# Nanobody mutants against a STAS domain-containing protein

A glutamate stands out among small and aliphatic residues on one helix of the target, a STAS domain-containing protein from Betaproteobacteria. The nanobody covers this helix and reaches onto a neighbouring strand, a loop and a second helix.

Target sequence: MYMHSELIMQEELENDMENSIATCKHTQVALDTLTIADCAGLVEVIRQSLNQGISVVLDLSNCQEVDTAGMQMLVTIQNDPAVNLRVHWTKPSEVVAMKAARLGVQSWINAGFLEN

Starting nanobody: QVQLQESGGGLVQAGGSLRLSCAASGRTDDISGMGWYRQAPGKEREFVATILRGGSTLYADSVKGRFTISRDNAKNTVYLQMNSLKPEDTAVYYCAAVMPDTSPSGISSWDFEVYWGQGTQVTVSS

Co-folded model of the target and the binder:
């Protein structure tokens, strides 16, 4: 959290953040697969969520299949400033992490990883 | 091409329930997600709910907790269970199927193809 000129602001900010958190929501999308077959629907969900002011968290922790199109989508999200502040993902499964390393895009995938 | 046929609309009293169905036929293997939009008189069509190929769902805030989207993959049919209906839910409900539009590079353009049903009227009386 913040320092303490920040702490006075933190108390007000925490009240504002609680009100903002109560009105600013996120959606979690579980992805057991992330392949070309998933991509168009996921784009729709991202678009509709952002249109409603809702951030998106992609749950990649149990993703058992990913192809090049799915990986490209994650990279594209990270390279798109219109979305990359509002779309993140959980720690990827080993399947996703190994594919990212193999394709040379691990730094982009790590950049989208929302740490606890 | 994909054809979508909605059913299950009708007149219901406030607080009641309805279940909409949307059966997809044609090139259904390419469907990435299916969902529902609605349009009340004099208003723009608005998003209601979608279910992705993998089963994840998204709802508009206005229906969350009252509506449930589900899918029967064997029948290529999507359902919208609408509970605790309000007069504000009165609209023509349209089924939509989301399809890949282009090659992998098309994904980066955020474009996709949407097929629409004919619509089914839902009227919620006071």
């Amino acid at each position: 959290m913040y320092m303490h000129s920040e702490l006075i602001m933190q108390e007000e900010l925490e009240n504002d953040m609680e009100n903002s958190i109560a009105t600013c929501k996120h959606t979690q999308v579980a992805l057991d697969t992330l392949t070309i077959a998933d991509c168009a629907g996921l784009v729709e969900v991202i678009r509709q969520s952002l249109n409603q002011g809702i951030s998106v968290v992609l749950d990649l922790s149990n993703c058992q299949e990913v192809d090049t199109a799915g990986m490209q989508m994650l990279v594209t999200i990270q390279n798109d400033p219109a979305v990359n502040l509002r779309v993140h993902w959980t720690k990827p499964s080993e399947v996703v992490a190994m594919k990212a390393a193999r394709l040379g895009v691990q730094s982009w995938i790590n950049a989208g990883f929302l740490e606890n | 091409q994909v054809q979508l046929q909605e059913s299950g609309g009708g007149l219901v009293q406030a607080g009641g329930s309805l279940r909409l169905s949307c059966a997809a036929s044609g090139r259904t293997d390419d469907i990435s997600g299916m969902g529902w939009y609605r349009q009340a008189p004099g208003k723009e069509r608005e998003f209601v709910a979608t279910i992705l190929r993998g089963g994840s769902t998204l709802y508009a805030d206005s229906v969350k907790g009252r509506f449930t989207i589900s899918r029967d993959n064997a029948k290529n049919t999507v359902y919208l269970q609408m509970n605790s209906l309000k007069p504000e839910d009165t609209a023509v409900y349209y089924c939509a199927a989301v399809m890949p539009d282009t090659s992998p590079s098309g994904i980066s353009s955020w474009d996709f193809e949407v097929y629409w049903g004919q619509g089914t009227q839902v009227t919620v009386s006071s």

All structures and effects here come from comparing computed models, and none is measured. Numbering is sequential along each chain and follows no antibody scheme.

The glutamate, target E44, initially meets binder Y37, V98 and F112. Binder S32 in CDR1 sits at the start of the same helix, CDR2 lies toward the strand, and CDR3 extends to the second helix.

## L58I + S109I

With L58I + S109I, the nanobody ends up with far better predicted binding than the start. In CDR2, residue 58 keeps target V45 but trades T27 and Q48 for V29. In CDR3, I109 reaches target M73, where serine had no lasting partner, while binder I107 lets go of it. The pose shifts, and binder S56 gains a hydrogen bond to the target's D32 backbone. Neither mutation can be credited alone, and both are carried forward.

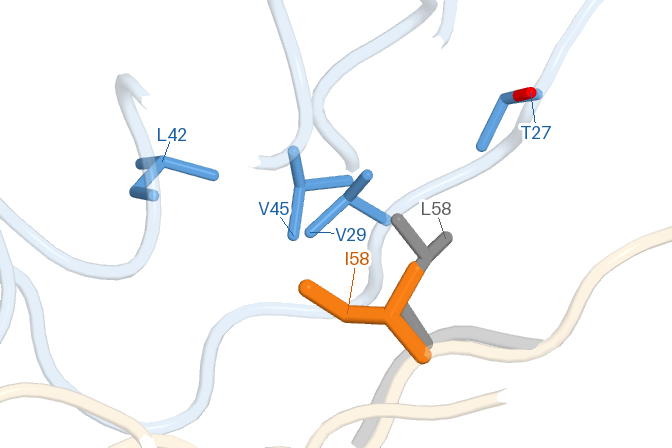
L58I near target T27, V29, L42 and V45, with the old binder laid onto the new pose, the old side chain gray, the new one orange and target residues blue. The close-ups each come from a single predicted structure, whose polar contacts are dashed; the discussion ignores those that don't recur across predictions.

## G54Q + F112Y

The predicted effect of G54Q + F112Y is strongly unfavorable. Q54 replaces glycine's backbone hydrogen bond to target D38 with contacts along loop residues L31 to T33. Y112 keeps the ring's packing and adds hydrogen bonds to target E44 and R47. These gains may not repay the losses, which include the bond from binder S32 to target A40.

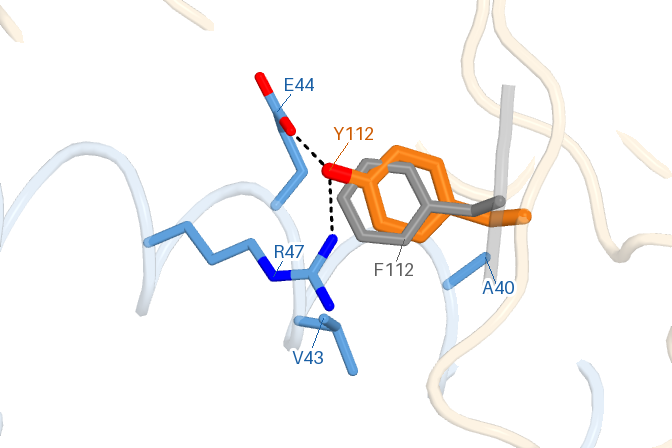
F112Y beside target A40, V43, E44 and R47.

## S56R + V98T

Once S56R + V98T is made, the modelled interaction is badly undermined, and the nanobody cannot be placed reliably. S56 had bonded to the backbone of target A30 and D32, and V98 had covered A40, G41 and E44. Arginine may be too long for the first spot, or threonine too polar for the second.

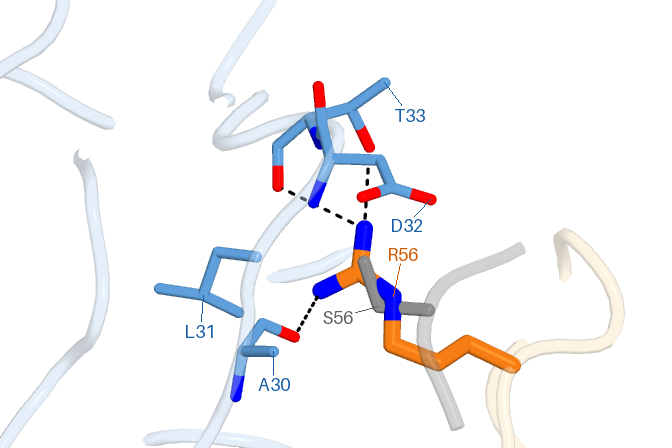
S56R with target A30, L31, D32 and T33.

## R53A + V98W

By the model's reckoning, R53A + V98W is a far weaker binder than the best design so far, with no trustworthy pose. Alanine removes most of a side chain that rested against target A37, while tryptophan probably crowds the helix where valine fitted.

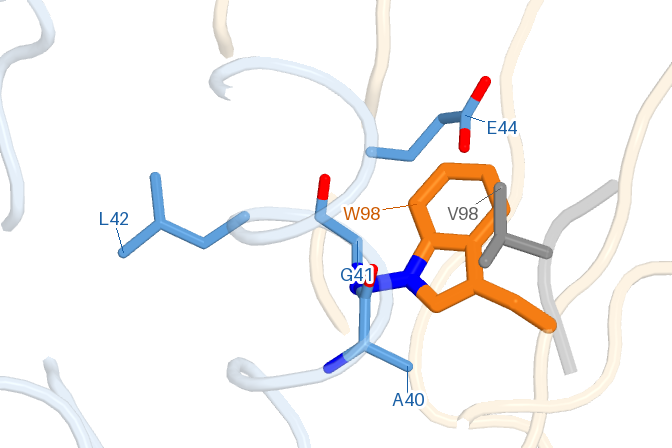
V98W with target A40, G41, L42 and E44.

## L52Y + G54P

For L52Y + G54P, the computed verdict is far worse, and the binding geometry is unresolved. Tyrosine brings bulk and a hydroxyl to leucine's place on target G41 and L42. Proline restricts the backbone and removes its amide hydrogen, which could cost residue 54 its bond to target D38.

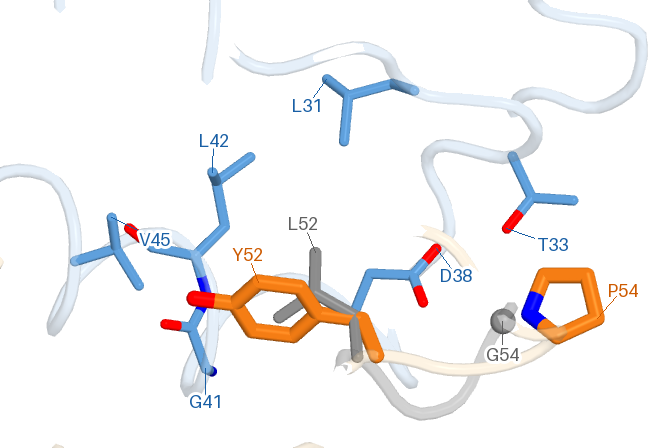
L52Y + G54P laid onto the earlier design's pose, near target L31, D38, G41 and L42.

## L52F + M99G

Predicted binding deteriorates sharply after L52F + M99G, again without a dependable pose. A ring at position 52 may fit poorly over target G41 and L42. M99 only grazed target A40, but glycine could loosen CDR3, so either mutation may be responsible.

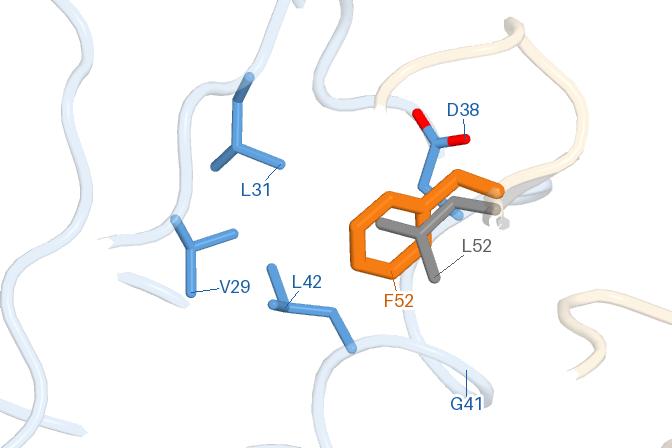
L52F laid onto the earlier design's pose, near target V29, L31, G41 and L42.

## V114H

As for V114H, the nanobody is predicted to bind worse. Valine only brushed target E44, whereas histidine lies against it and forms a hydrogen bond. Binder Y37 meanwhile loses its own bond to E44, suggesting that the new partner displaces a more useful one.

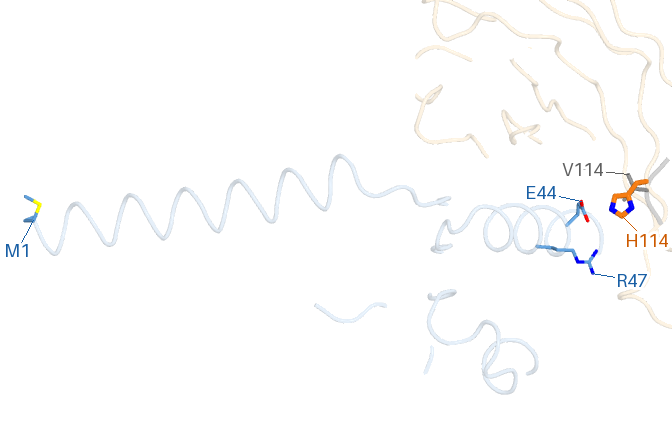
V114H with target M1, E44 and R47.

## V98N

The computed effect of V98N is strongly unfavorable, and no convincing complex emerges. This mutant isolates position 98. Asparagine is close to valine in size, so the likely trouble is burying a polar amide where a nonpolar side chain covered target A40, G41 and E44.

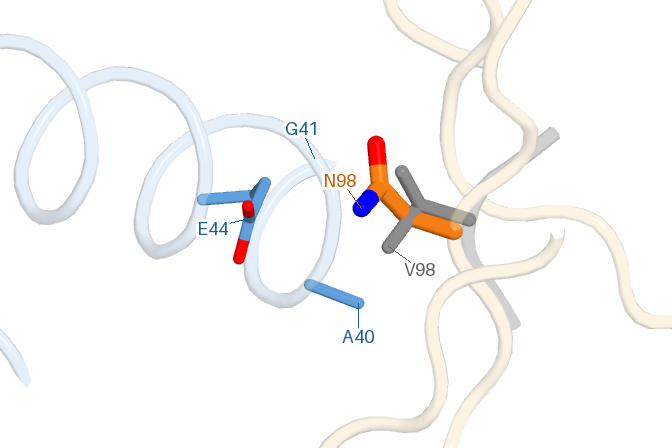
V98N with target A40, G41 and E44.

## I107P + I109T

Once I107P + I109T is made, the predicted interaction is strengthened. P107 lightly touches target I36, where isoleucine had no stable contact, and T109 gives up target M73. These contacts do not explain the gain, though proline might steady CDR3. Both mutations join the best design so far.

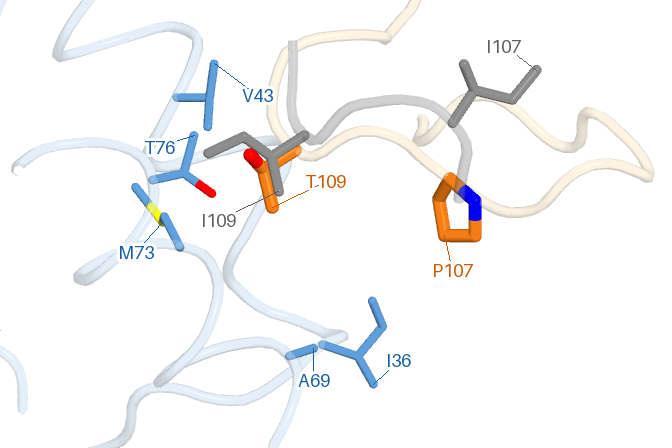
I107P + I109T near target I36, V43, A69, M73 and T76.

## R53M + I58S

The model makes R53M + I58S a far weaker binder than the best design so far and cannot settle its position. R53 had leaned on target A37, and I58 had bridged V29 and V45. Serine is probably too small and polar to span those valines, although the change at 53 may also matter.

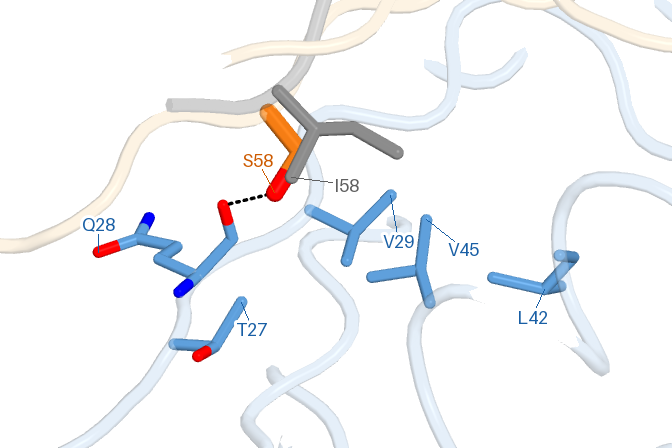
I58S with target T27, V29, L42 and V45.

## S32G

For S32G, the prediction is far worse, with no reliable placement. Serine had hydrogen-bonded to the backbone of target A37, D38, A40 and G41. The first turn of a helix has backbone groups that need partners, and glycine lacks the hydroxyl that probably serves them.

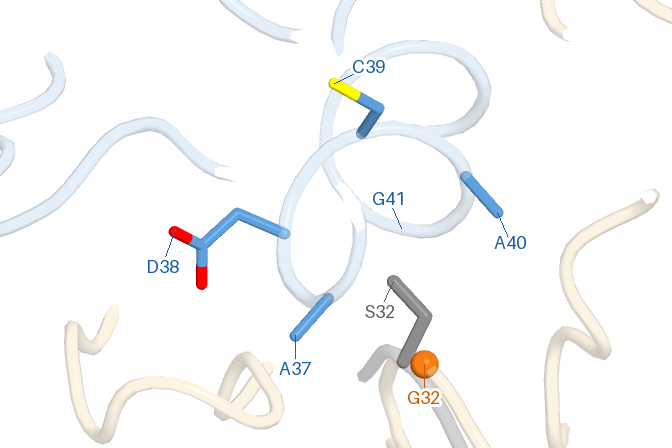
S32G beside target A37 through G41.

## S56I + V114R

Modelled binding falls steeply after S56I + V114R. I56 touches target V29 but gives up serine's bonds to the A30 and D32 backbone. R114 turns a packing contact with target E44 into a salt bridge, yet brings its charge close to target R47. The pose shifts and binder S32 loses much of its hydrogen bonding, which may outweigh the new contacts.

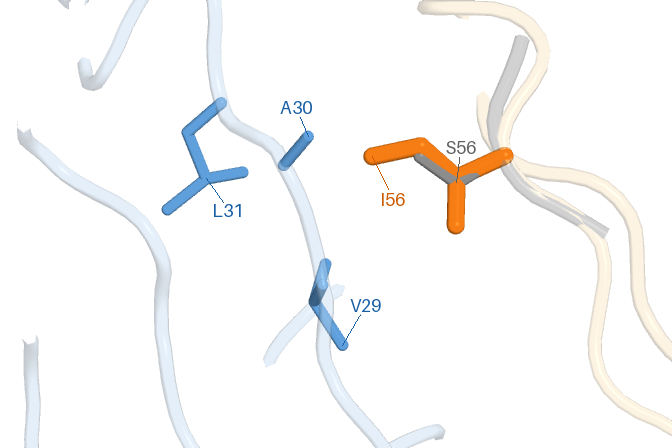
S56I near target V29, A30 and L31, with the old binder laid onto the new pose.

## G33L

With G33L, the nanobody ends up with far worse predicted binding and an uncertain pose. This CDR1 glycine made only glancing contact with target G41. A leucine probably cannot fit where the chains approach so closely, so a residue with little contact can still matter.

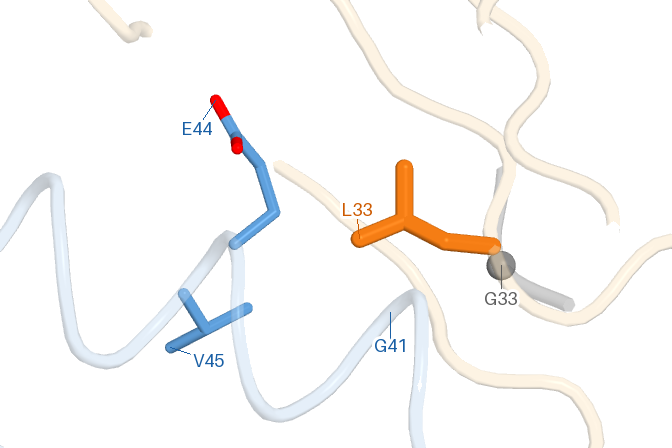
G33L with target G41, E44 and V45.

## T50R + G54R

The expected effect of T50R + G54R on binding is unfavorable. R50 keeps threonine's contact with target V45, adds G41 and forms a salt bridge to E44. R54 retains the backbone bond to target D38 and pairs with E65. However, binder S56 loses target A30 and L31, and the salt bridges may not cover that loss and the cost of stripping water from the arginines.

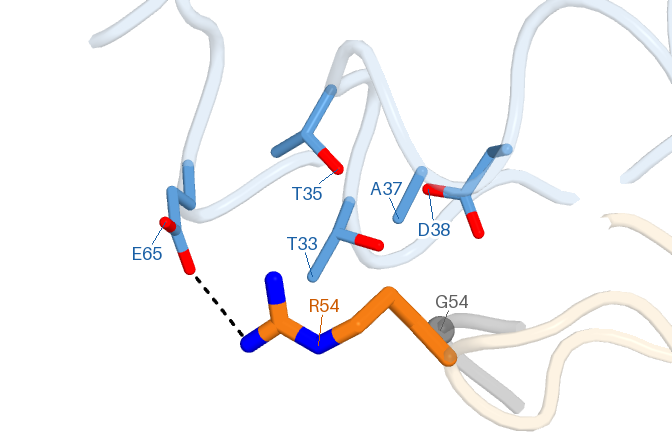
G54R with target T33, A37, D38 and E65.

## F112I

Once F112I is made, the computed interaction is stronger. Isoleucine keeps the contacts with target A40, V43 and E44 and drops the one with R47. A compact aliphatic side chain seems to suit this helix face better than the ring does. The mutation is carried forward.

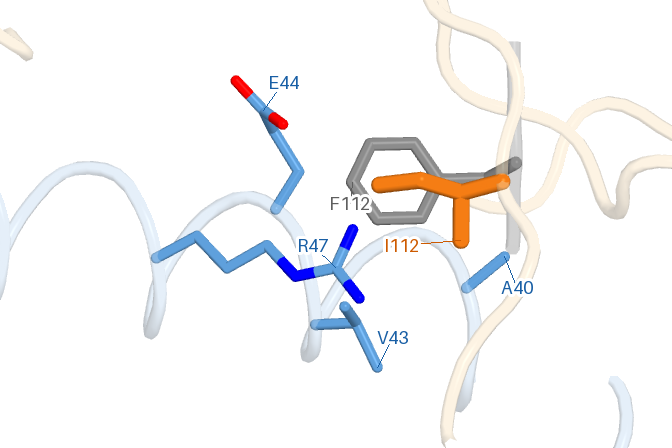
F112I beside target A40, V43, E44 and R47.

## G54Y + S56T

In the model, G54Y + S56T binds far more weakly than the best design so far. Y54 rests on target A37 but loses the backbone bond to D38. T56 only skims target V29, A30 and L31, without serine's hydrogen bonds. Threonine still has a hydroxyl, so added bulk at either position may be pushing it out of reach.

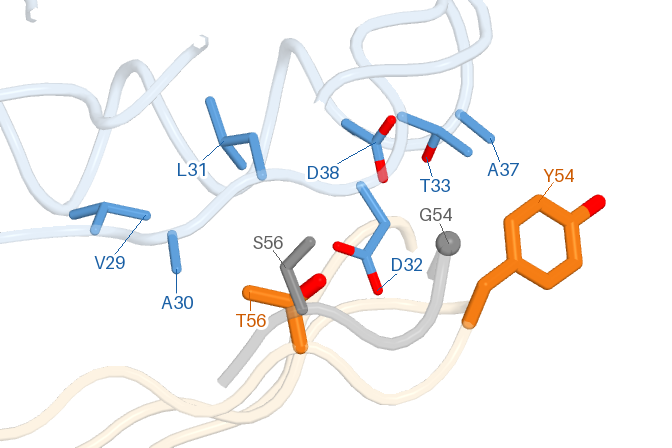
G54Y + S56T near target V29 through T33, A37 and D38.

## S32Y

Predicted binding deteriorates greatly after S32Y, leaving no well-defined complex. Tyrosine carries its hydroxyl at the far end of a ring, presumably too far out to replace serine against the backbone of target A37, D38, A40 and G41. Together with S32G, this suggests a need for a side chain that is both short and polar.

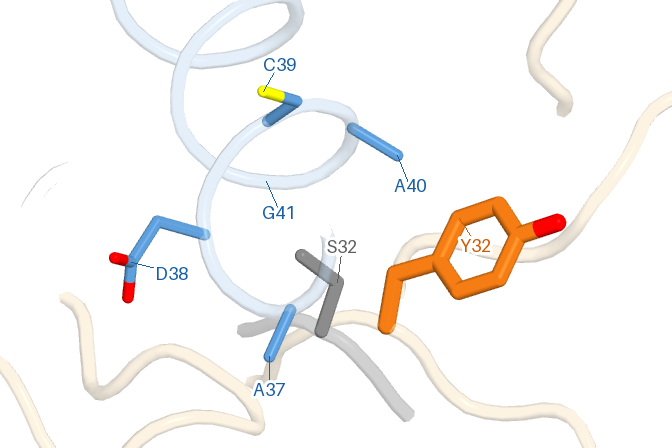
S32Y beside target A37 through G41.

## L58I + I107P + S109T + F112I

The best design overall carries these mutations relative to the start. It is predicted to bind far better than the starting nanobody, and its interface is modelled with confidence.

Final sequence: QVQLQESGGGLVQAGGSLRLSCAASGRTDDISGMGWYRQAPGKEREFVATILRGGSTIYADSVKGRFTISRDNAKNTVYLQMNSLKPEDTAVYYCAAVMPDTSPSGPSTWDIEVYWGQGTQVTVSS

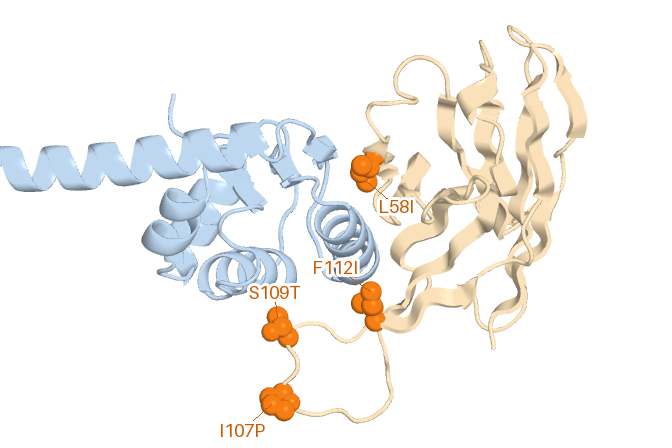
The final complex, with the target pale blue, the binder pale orange and side chains that differ from the start as orange spheres.

## What this target wants from a binder

The predictions favor small binder residues where the target offers backbone or little room: S32 at the start of the helix, G33 beside target G41, and S56 along the strand and loop. G54 also looks worth keeping near target D38, though positions 54 and 56 change only in paired mutants.

Across the helix face, they favor medium aliphatic side chains. The evidence is most direct for binder V98 and I112, while paired mutants support L52 over target G41 and L42, and I58 between target V29 and V45. Binder Y37 bonds to target E44, and binder W110 spans target V43, M73 and T76, but neither is varied. Binder P107 and T109 are favored together despite little contact.

The predictions argue against bulk at binder positions 32 and 33, a polar side chain at 98 and, less directly, rings at 52. They also discourage extra polar partners for target E44, since every mutant that gains one loses contacts elsewhere and is predicted to bind worse.